Antibody Fv designs against a Thermoanaerobaculum SCP2 domain-containing protein

Target: MELAKLFSQEGGEALRAAINAQERWQKEAAGWTAALGLVVEQSAGSQALLVKLENGTCQEVRPVAEAELEHADFVLRGSESLWRGILSGQVDPVGAVFMGKLKVARGNVMALSARTGAARLLLETAKGVLEGLA

Starting Fv, numbered sequentially along each chain: VH: EVQLVESGGGLVQPGGSLRLSCAASGFTLSSYNISWVRQAPGKGLEWVASINAPSGYTDYADSVKGRFTISADTSKNTAYLQMNSLRAEDTAVYYCARDKEDDFPFALWGQGTLVTVSS VL: DIQMTQSPSSLSASVGDRVTITCRASQDIGDDLAWYQQKPGKAPKLLIYSTDNLESGVPSRFSGSGSGTDFTLTISSLQPEDFATYYCQQYSGNIYTFGQGTKVEIK

This is the structural model for those sequences.
């Protein structure tokens, strides 16, 4: 599983389109306006994906430098192996946050927990996108 | 002194129950994940369960899921393992362990407490 | 579950020998691999974390290497106090697994 395929312009656009096509997304993300950062730690830096939501619609998903996440509402940071486990479905991301393995590097954990259903669906959809790009 | 001390081990019949305690001193449980790891006589190490005390989040090995419950009482700075429906294969020394301060391998271990499940 | 397979199960060695123990994961665990030493009647002791980081107080003759699925613990010059059982452990996700152990015995 190559995370670089998801953390690309093509992967980001595929995720944006796929999440907006999910019927469950309409309910889970209703009214949510937020900028989210997904950060993969690597030995020589990081990879990051910006996800912009406006009133429940995913407007943009694109790779960014980590510095571009300075103004994101939430940033989730974890190791490459942790993200591989999450995106393969072997690691529960909610459990990873609570065990301290997936860091909420930016944003309030309580505020993010109000959107657990949307966050989980986003990651489930990202799994499907990544599998389709392989 | 930073330490973990297990207690509550003993002899129990199959189908019985036992509660283990893991008392922490020199640090607060609220800052760490606490795990139970067991070792059957002459065998290797097997992770059993973990808890993040602040959140109450728990995870279990498949071999004990549904039978064992890990918990923590932060007011007593103590973690617990409630073991129900015990089987002979649960016979082991049970260690409690704490993760490393900014990483997740087990940096601090107690001395262990022996649980023997036998007719 | 991620399976961890150690090789060999046991070995005999002399003081001064270079000892190598391997550990294989059934899937990619990145660098989330630890090594433990256990002496009879004692709790395990963390030696190495994140594949190659030496825990404080552990002698420099111990080293770790590898990535992904294949990992190695090396003892460059075996000392009398190093006769013990060694375990690898993955901590890549929310559950953990240990290798079956490698017993290092005096020849």
């Amino acid at each position: 599983m190559e995370l670089a395929k998801l953390f690309s312009q093509e992967g980001g656009e595929a995720l944006r389109a796929a999440i907006n096509a999910q019927e469950r997304w309409q309910k889970e993300a209703a009214g949510w306006t937020a900028a989210l950062g997904l950060v993969v730690e690597q030995s020589a830096g990081s990879q990051a994906l910006l996800v912009k939501l406006e009133n429940g619609t995913c407007q943009e998903v694109r790779p960014v430098a980590e510095a571009e996440l300075e103004h994101a509402d939430f940033v989730l940071r974890g190791s490459e192996s942790l993200w591989r486990g999450i995106l393969s479905g072997q690691v529960d991301p909610v459990g990873a946050v609570f065990m301290g393995k997936l860091k909420v590097a930016r944003g309030n954990v309580m505020a993010l927990s109000a959107r657990t259903g949307a966050a989980r669906l986003l990651l489930e959809t990202a799994k499907g996108v990544l599998e389709g790009l392989a | 002194e930073v330490q973990l001390v297990e207690s509550g081990g003993g002899l129990v019949q199959p189908g019985g129950s036992l509660r283990l305690s893991c008392a922490a001193s020199g640090f607060t449980l609220s800052s760490y994940n606490i795990s139970w790891v067991r070792q059957a006589p002459g065998k290797g190490l097997e992770w059993v369960a973990s808890i993040n005390a602040p959140s109450g989040y728990t995870d279990y090995a498949d071999s004990v899921k549904g039978r064992f419950t890990i918990s923590a009482d932060t007011s007593k700075n103590t973690a617990y393992l409630q073991m129900n429906s015990l089987r002979a294969e649960d016979t082991a020394v049970y260690y409690c362990a704490r993760d490393k301060e900014d990483d997740f391998p087990f940096a601090l271990w107690g001395q262990g407490t022996l649980v023997t499940v036998s007719s | 579950d991620i399976q961890m397979t150690q090789s060999p199960s046991s070995l005999s060695a002399s003081v001064g020998d270079r000892v190598t123990i391997t550990c294989r994961a059934s899937q990619d665990i990145g660098d989330d691999l630890a090594w433990y030493q256990q002496k009879p009647g004692k709790a395990p002791k963390l030696l190495i974390y994140s594949t190659d980081n030496l825990e404080s107080g552990v002698p420099s003759r111990f080293s770790g290497s590898g990535s992904g699925t294949d990992f190695t613990l090396t003892i460059s010059s075996l000392q009398p106090e190093d006769f013990a059982t060694y375990y690898c452990q993955q901590y890549s996700g929310n559950i953990y697994t240990f290798g079956q152990g490698t017993k290092v015995e005096i020849k």

All structures and binding outcomes here were computed, with no measurements behind them.

1. The swaps were heavy Pro54Tyr and light Ser92Ile. Pro54 had no steady contact, and Ser92 grazed target Leu82. Predicted engagement of the target intensified, making this mutant the current lead. Ile92 packed against target Ser81, while Tyr54 found no stable partner. Light Asn94 moved its hydrogen bond from target Asp92 to the Gly95 backbone and settled against Met99. Better packing around CDR-L3 may have helped.

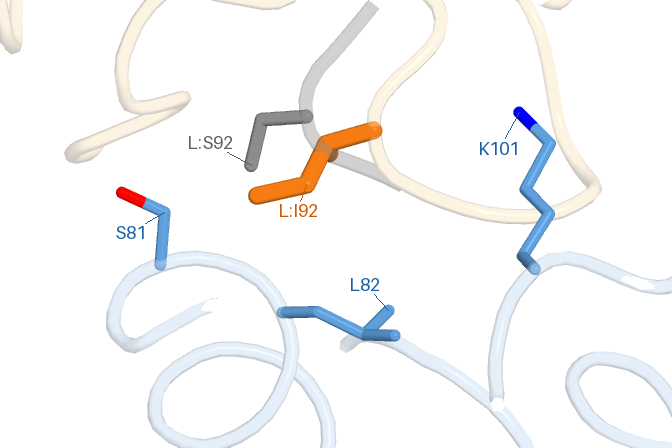
Light Ser92Ile near target Ser81, Leu82 and Lys101, with the old side chain gray, the new one orange and target residues blue. Here and below, any dashes link polar atoms that lie close in one sampled model; the text follows the consensus of the predictions, so the two can differ.

2. Heavy Thr58Ser was combined with light Ile92Gly and Asn94Glu. Thr58 had brushed target Met99, Ile92 had rested on Ser81, and Asn94 had engaged Gly95 and Met99. Relative to the current lead, predicted binding deteriorated sharply, and the swaps were dropped. No reliable pose emerged. Glycine may have cost packing, and glutamate may have been repelled by target Asp92.

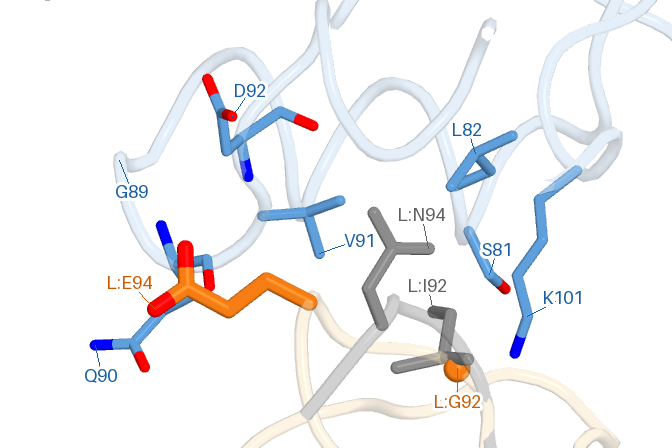
Light Asn94Glu and Ile92Gly laid onto the earlier pose, near target Ser81, Gln90, Val91 and Asp92.

3. This mutant carried heavy Ser55Thr with light Asn94Gln and Ile95Tyr. Ser55 had packed on target Phe98 and hydrogen-bonded to its backbone, Asn94 had engaged Gly95 and Met99, and Ile95 had no steady contact. Adding the swaps was predicted to tighten binding, and the mutant became the current lead. Thr55 kept the Phe98 contacts and also reached target Val109 and Met110, a hydrophobic patch that probably suited its extra methyl group. Gln94 bonded to target Asp92 instead, Tyr95 made no lasting contact, and light Tyr96 lost its hydrogen bond to Lys101.

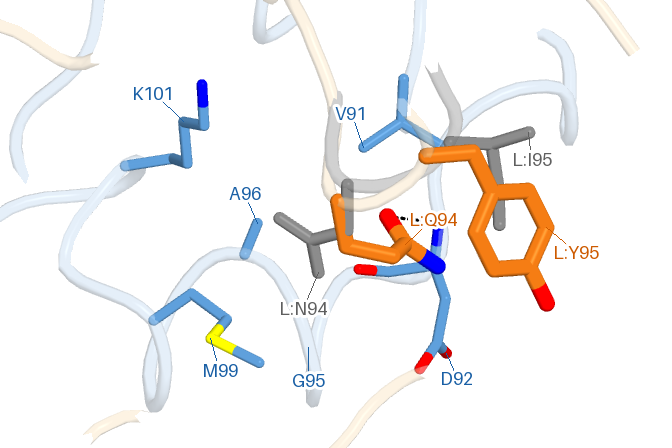
Light Asn94Gln and Ile95Tyr near target Asp92, Gly95 and Met99.

4. Heavy Ile51His and light Ile92Lys replaced residues that had skimmed target Met99 and packed on Ser81, respectively. For this pair, modelled binding got much worse, and the current lead stood. The complex could not be placed with confidence, so contacts offered no explanation. Both swaps put polar groups where hydrophobic ones had been.

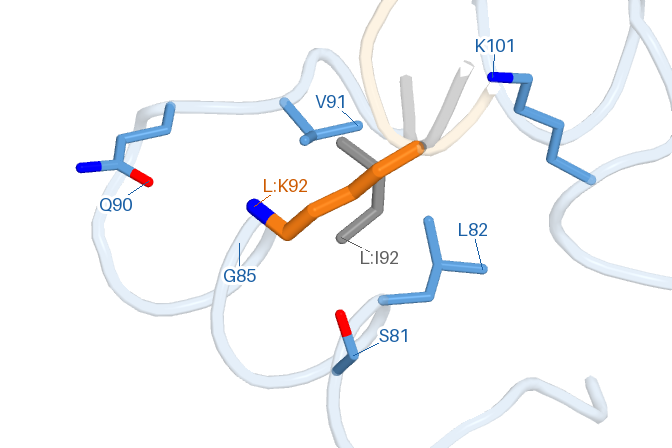
Light Ile92Lys near target Ser81, Leu82, Gln90 and Val91.

5. Heavy Asn33Ile was paired with light Ile92Glu. Asn33 had hydrogen-bonded to the target Met99 backbone, and Ile92 had lain against Ser81. With these swaps, the binder was predicted to grip far less well, and neither was kept. Ile33 packed on Met99 but had no amide to bond with, and Glu92 still met Ser81. Heavy Asn52 picked up a Met99 backbone bond and heavy Ser50 packed there, but heavy Tyr57 lost target Asp92 and Val94. The rearrangement apparently compensated poorly.

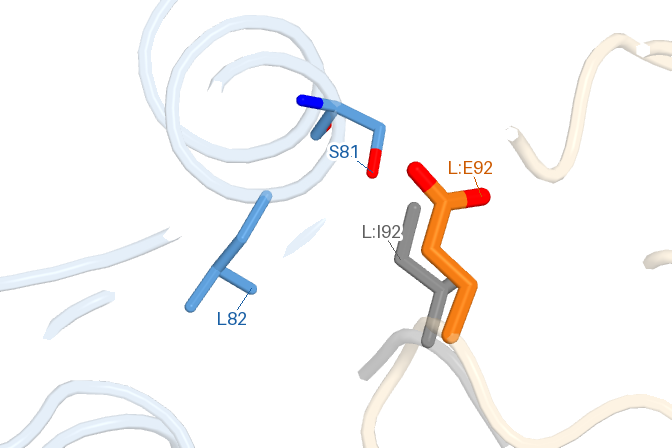
Light Ile92Glu beside target Ser81 and Leu82.

6. Next came heavy Asn52Tyr and light Gly93Tyr. Asn52 had bonded to the target Phe98 backbone and packed on Met99, while Gly93's backbone had bonded to Lys101. Computed engagement waned steeply, and the mutant was set aside. Tyr93 retained its bond and added packing on target Val91. Tyr52 lay on Met99 and Gly100 without the Phe98 bond, and heavy Tyr54, Thr55 and Tyr57 lost contacts with target Met110, Val109 and Asp92, respectively. The bulky ring may have displaced CDR-H2.

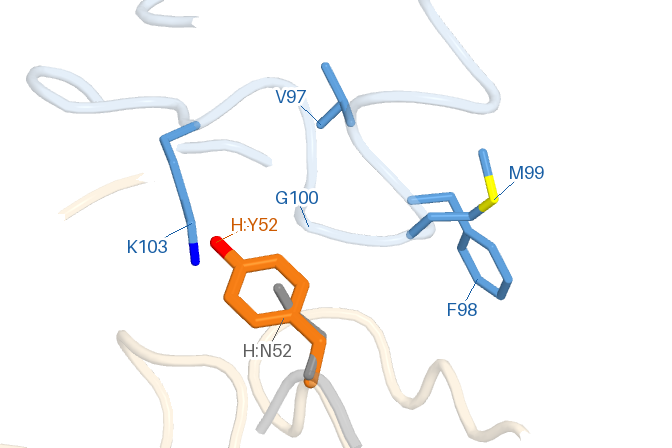
Heavy Asn52Tyr near target Phe98, Met99 and Gly100, with the old binder laid onto the new pose.

7. Heavy Tyr57Ser accompanied light Tyr91Ala. Tyr57 had hydrogen-bonded to target Asp92 and covered Val94, Gly95, Phe98 and Met99, and Tyr91's backbone had bonded to Lys101. Against the current lead, predicted binding deteriorated severely, so both tyrosines stayed. The mutant had no dependable pose. Serine probably could not cover the same helical surface, though alanine may also have unsettled CDR-L3.

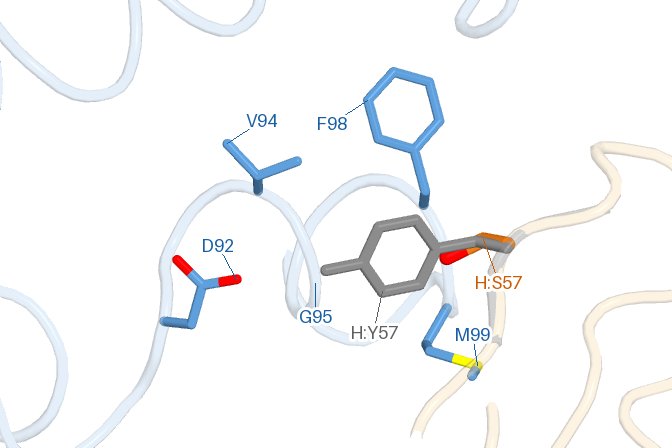
Heavy Tyr57Ser laid onto the earlier pose, near target Asp92, Val94, Gly95, Phe98 and Met99.

8. The swaps were heavy Phe104Tyr and light Asp28Tyr. Phe104 had packed on target Gly100 and Lys101, and Asp28 had formed a salt bridge with Arg84. Adding them made little difference to expected binding, and the current lead was retained. Tyr104 kept the packing and hydrogen-bonded to the Gly100 backbone and Lys103. Tyr28 packed on and bonded to Arg84. These gains may have been offset by losing the salt bridge and light Ile92's contact with target Ser81.

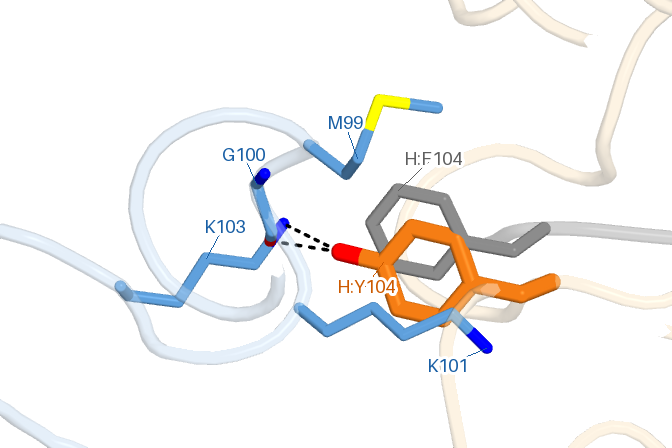
Heavy Phe104Tyr near target Gly100, Lys101 and Lys103.

9. Heavy Ser31Asp and Glu101Gly changed residues with no steady hold on the target. Here, modelled binding got better, and this mutant became the current lead. Asp31 remained without a partner, and Gly101 only grazed target Lys103. The contacts did not explain the gain.

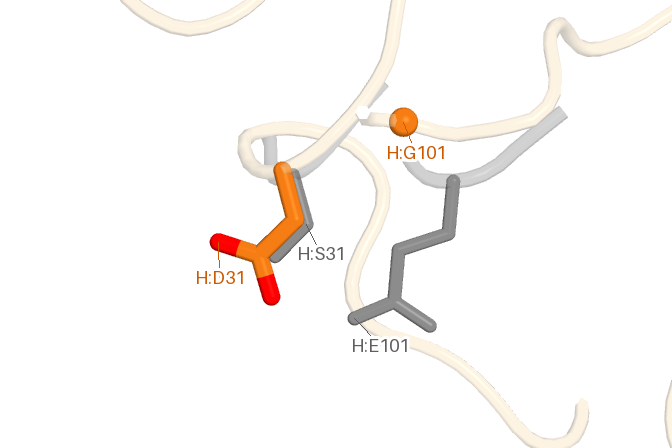
Heavy Glu101Gly and Ser31Asp, with no target residue close enough to draw.

10. Heavy Ile51Val was joined by heavy Asn52Leu. Ile51 had brushed target Met99, and Asn52 had packed there while bonding to the Phe98 backbone. With this pair, the predicted grip was much poorer, and the swaps were discarded. Val51 made no steady contact, and Leu52 kept only the packing. Heavy Tyr54 left target Val109 and Met110, and heavy Thr55 left Val109. Leucine resembles asparagine in size, suggesting that the amide itself mattered.

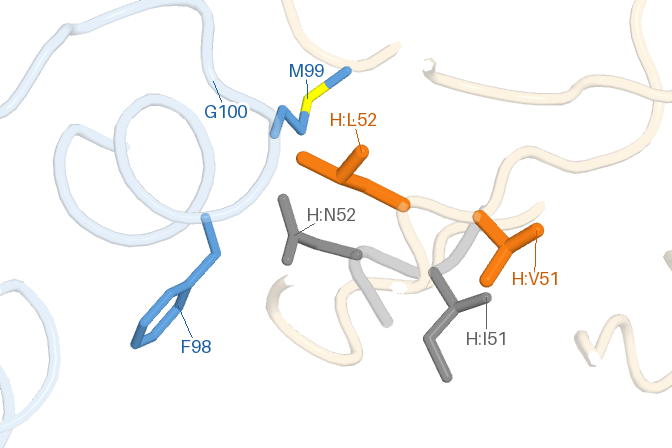
Heavy Asn52Leu and Ile51Val near target Phe98, Met99 and Gly100.

11. This mutant combined heavy Asn52Asp, at the residue engaging target Phe98 and Met99, with light Ile92Val, at the one resting on Ser81. Predicted engagement waned greatly, leaving the current lead in place. Asp52 kept Met99 but lost the Phe98 bond, plausibly because a carboxylate cannot donate to a backbone carbonyl. Val92 packed on target Leu82 instead, and light Asp32 bonded to Ser81. Heavy Phe104 lost target Gly100 and Lys101, and light Tyr91 lost its Lys101 bond.

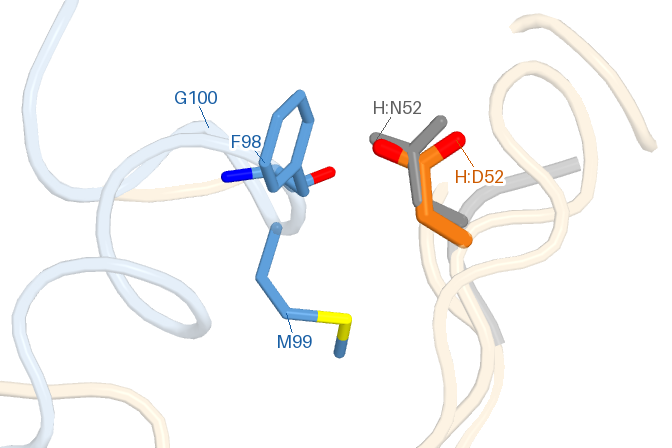
Heavy Asn52Asp near target Phe98, Met99 and Gly100.

12. Heavy Thr55Ser came with light Asp32Glu and Asp52Ser. Thr55 had engaged target Phe98, Val109 and Met110, while neither aspartate had a steady contact. Relative to the current lead, computed binding deteriorated, and nothing was carried forward. Ser55 held Phe98 but lost Val109 and Met110, again suggesting a role for the methyl group. Glu32 grazed target Ser79, light Ser52 found no partner, and heavy Tyr57 lost its Asp92 bond.

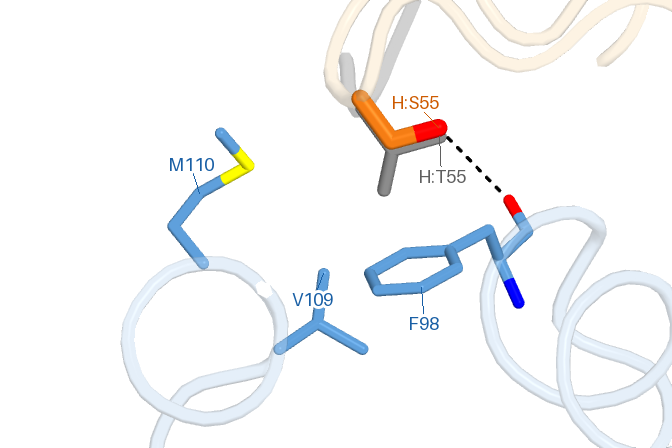
Heavy Thr55Ser near target Phe98, Val109 and Met110.

13. Heavy Ser50Asp and Ile51Thr were made with light Tyr91Phe. Both heavy residues had skimmed target Met99, and Tyr91's backbone had bonded to Lys101. Adding these swaps was predicted to weaken binding greatly, and they were dropped. Phe91 preserved the bond, Thr51 still grazed Met99, and Asp50 packed against it. Heavy Asp102 gained a salt bridge with target Lys103, but heavy Phe104 left Gly100 and Lys101. That lost packing, or a charge against hydrophobic Met99, may have been responsible.

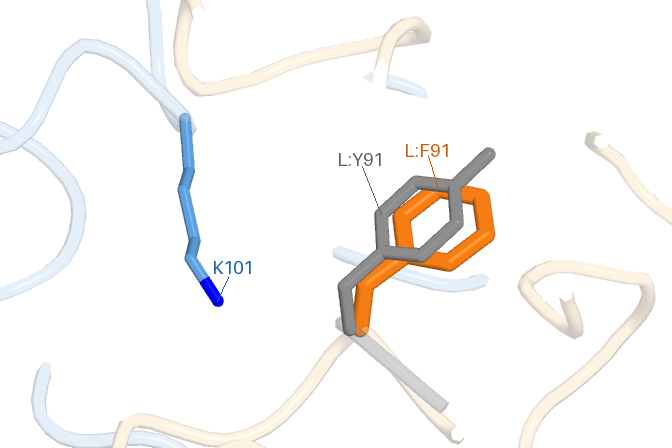
Light Tyr91Phe beside target Lys101.

14. The swaps were light Gly30Leu and Tyr96Arg. Gly30 had brushed target Ser81, and Tyr96 had packed on and hydrogen-bonded to Lys101. For this mutant, modelled binding got worse, and the current lead stayed. Leu30 packed on Ser81 and light Ile92 reached target Val91, but Arg96 had no steady contact. Light Gly93 lost its Lys101 bond and heavy Tyr57 its Asp92 bond. Arginine was probably a poor neighbor for the like-charged lysine.

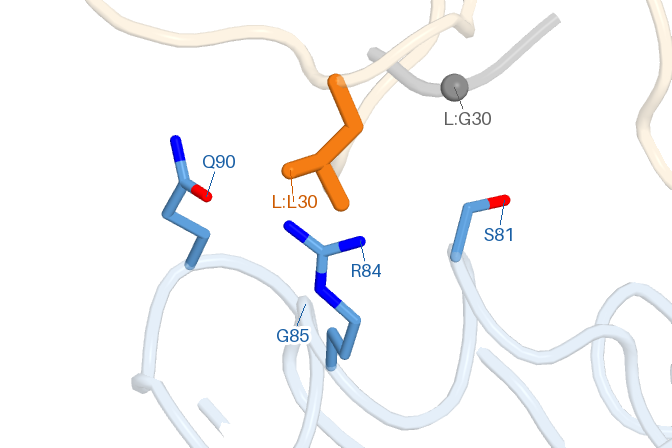
Light Gly30Leu near target Ser81, Arg84, Gly85 and Gln90.

15. Heavy Tyr54Asp was paired with heavy Gly101Leu. Tyr54 had packed on target Val109 and Met110, and Gly101 had grazed Lys103. With these swaps, the binder was predicted to grip much less well, and neither was adopted. Neither new residue held a contact, heavy Thr55 also left Val109 and Met110, and heavy Tyr57 lost its Asp92 bond. A short, charged side chain likely suited that hydrophobic patch poorly.

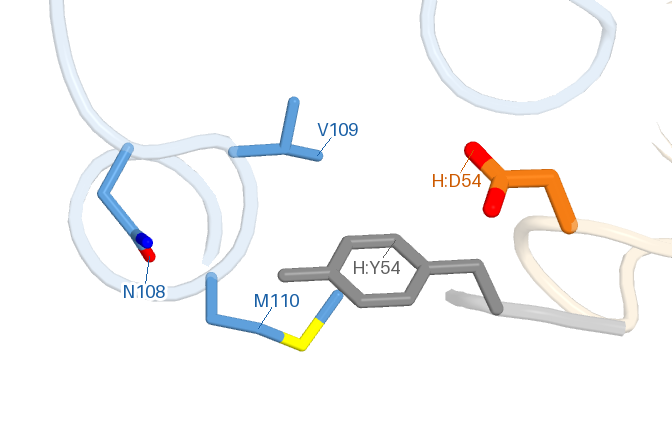
Heavy Tyr54Asp near target Asn108, Val109 and Met110.

Mutant 9 was the best overall, with a confidently modelled interface and far better predicted binding than the start. It carried heavy Ser31Asp, Pro54Tyr, Ser55Thr and Glu101Gly, and light Ser92Ile, Asn94Gln and Ile95Tyr.

Final Fv: VH: EVQLVESGGGLVQPGGSLRLSCAASGFTLSDYNISWVRQAPGKGLEWVASINAYTGYTDYADSVKGRFTISADTSKNTAYLQMNSLRAEDTAVYYCARDKGDDFPFALWGQGTLVTVSS VL: DIQMTQSPSSLSASVGDRVTITCRASQDIGDDLAWYQQKPGKAPKLLIYSTDNLESGVPSRFSGSGSGTDFTLTISSLQPEDFATYYCQQYIGQYYTFGQGTKVEIK

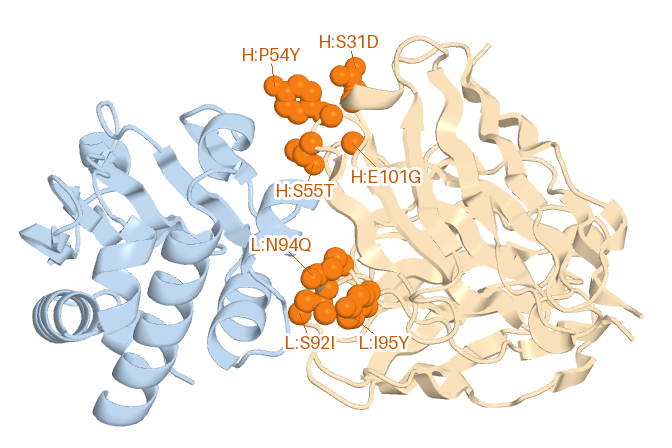
The final complex, with the target pale blue, the binder pale orange and side chains that differ from the start as orange spheres.

Since swaps always came in groups, preferences at single positions remained inferences. On the heavy chain, the predictions favored asparagines at 33 and 52 for bonding to the backbone of target Met99 and Phe98. They favored Tyr54 and Thr55 over target Val109 and Met110, Tyr57 spanning Asp92 to Met99, and phenylalanine or tyrosine at 104 against Gly100 and Lys101. On the light chain, they favored Ile92 on target Ser81, neutral Gln94 by Gly95, and Tyr96 joining the backbones of Tyr91 and Gly93 around Lys101. They disfavored replacing those asparagines, trimming the contacting tyrosines, and introducing charge at heavy 50, 52 or 54 or light 92, 94 or 96.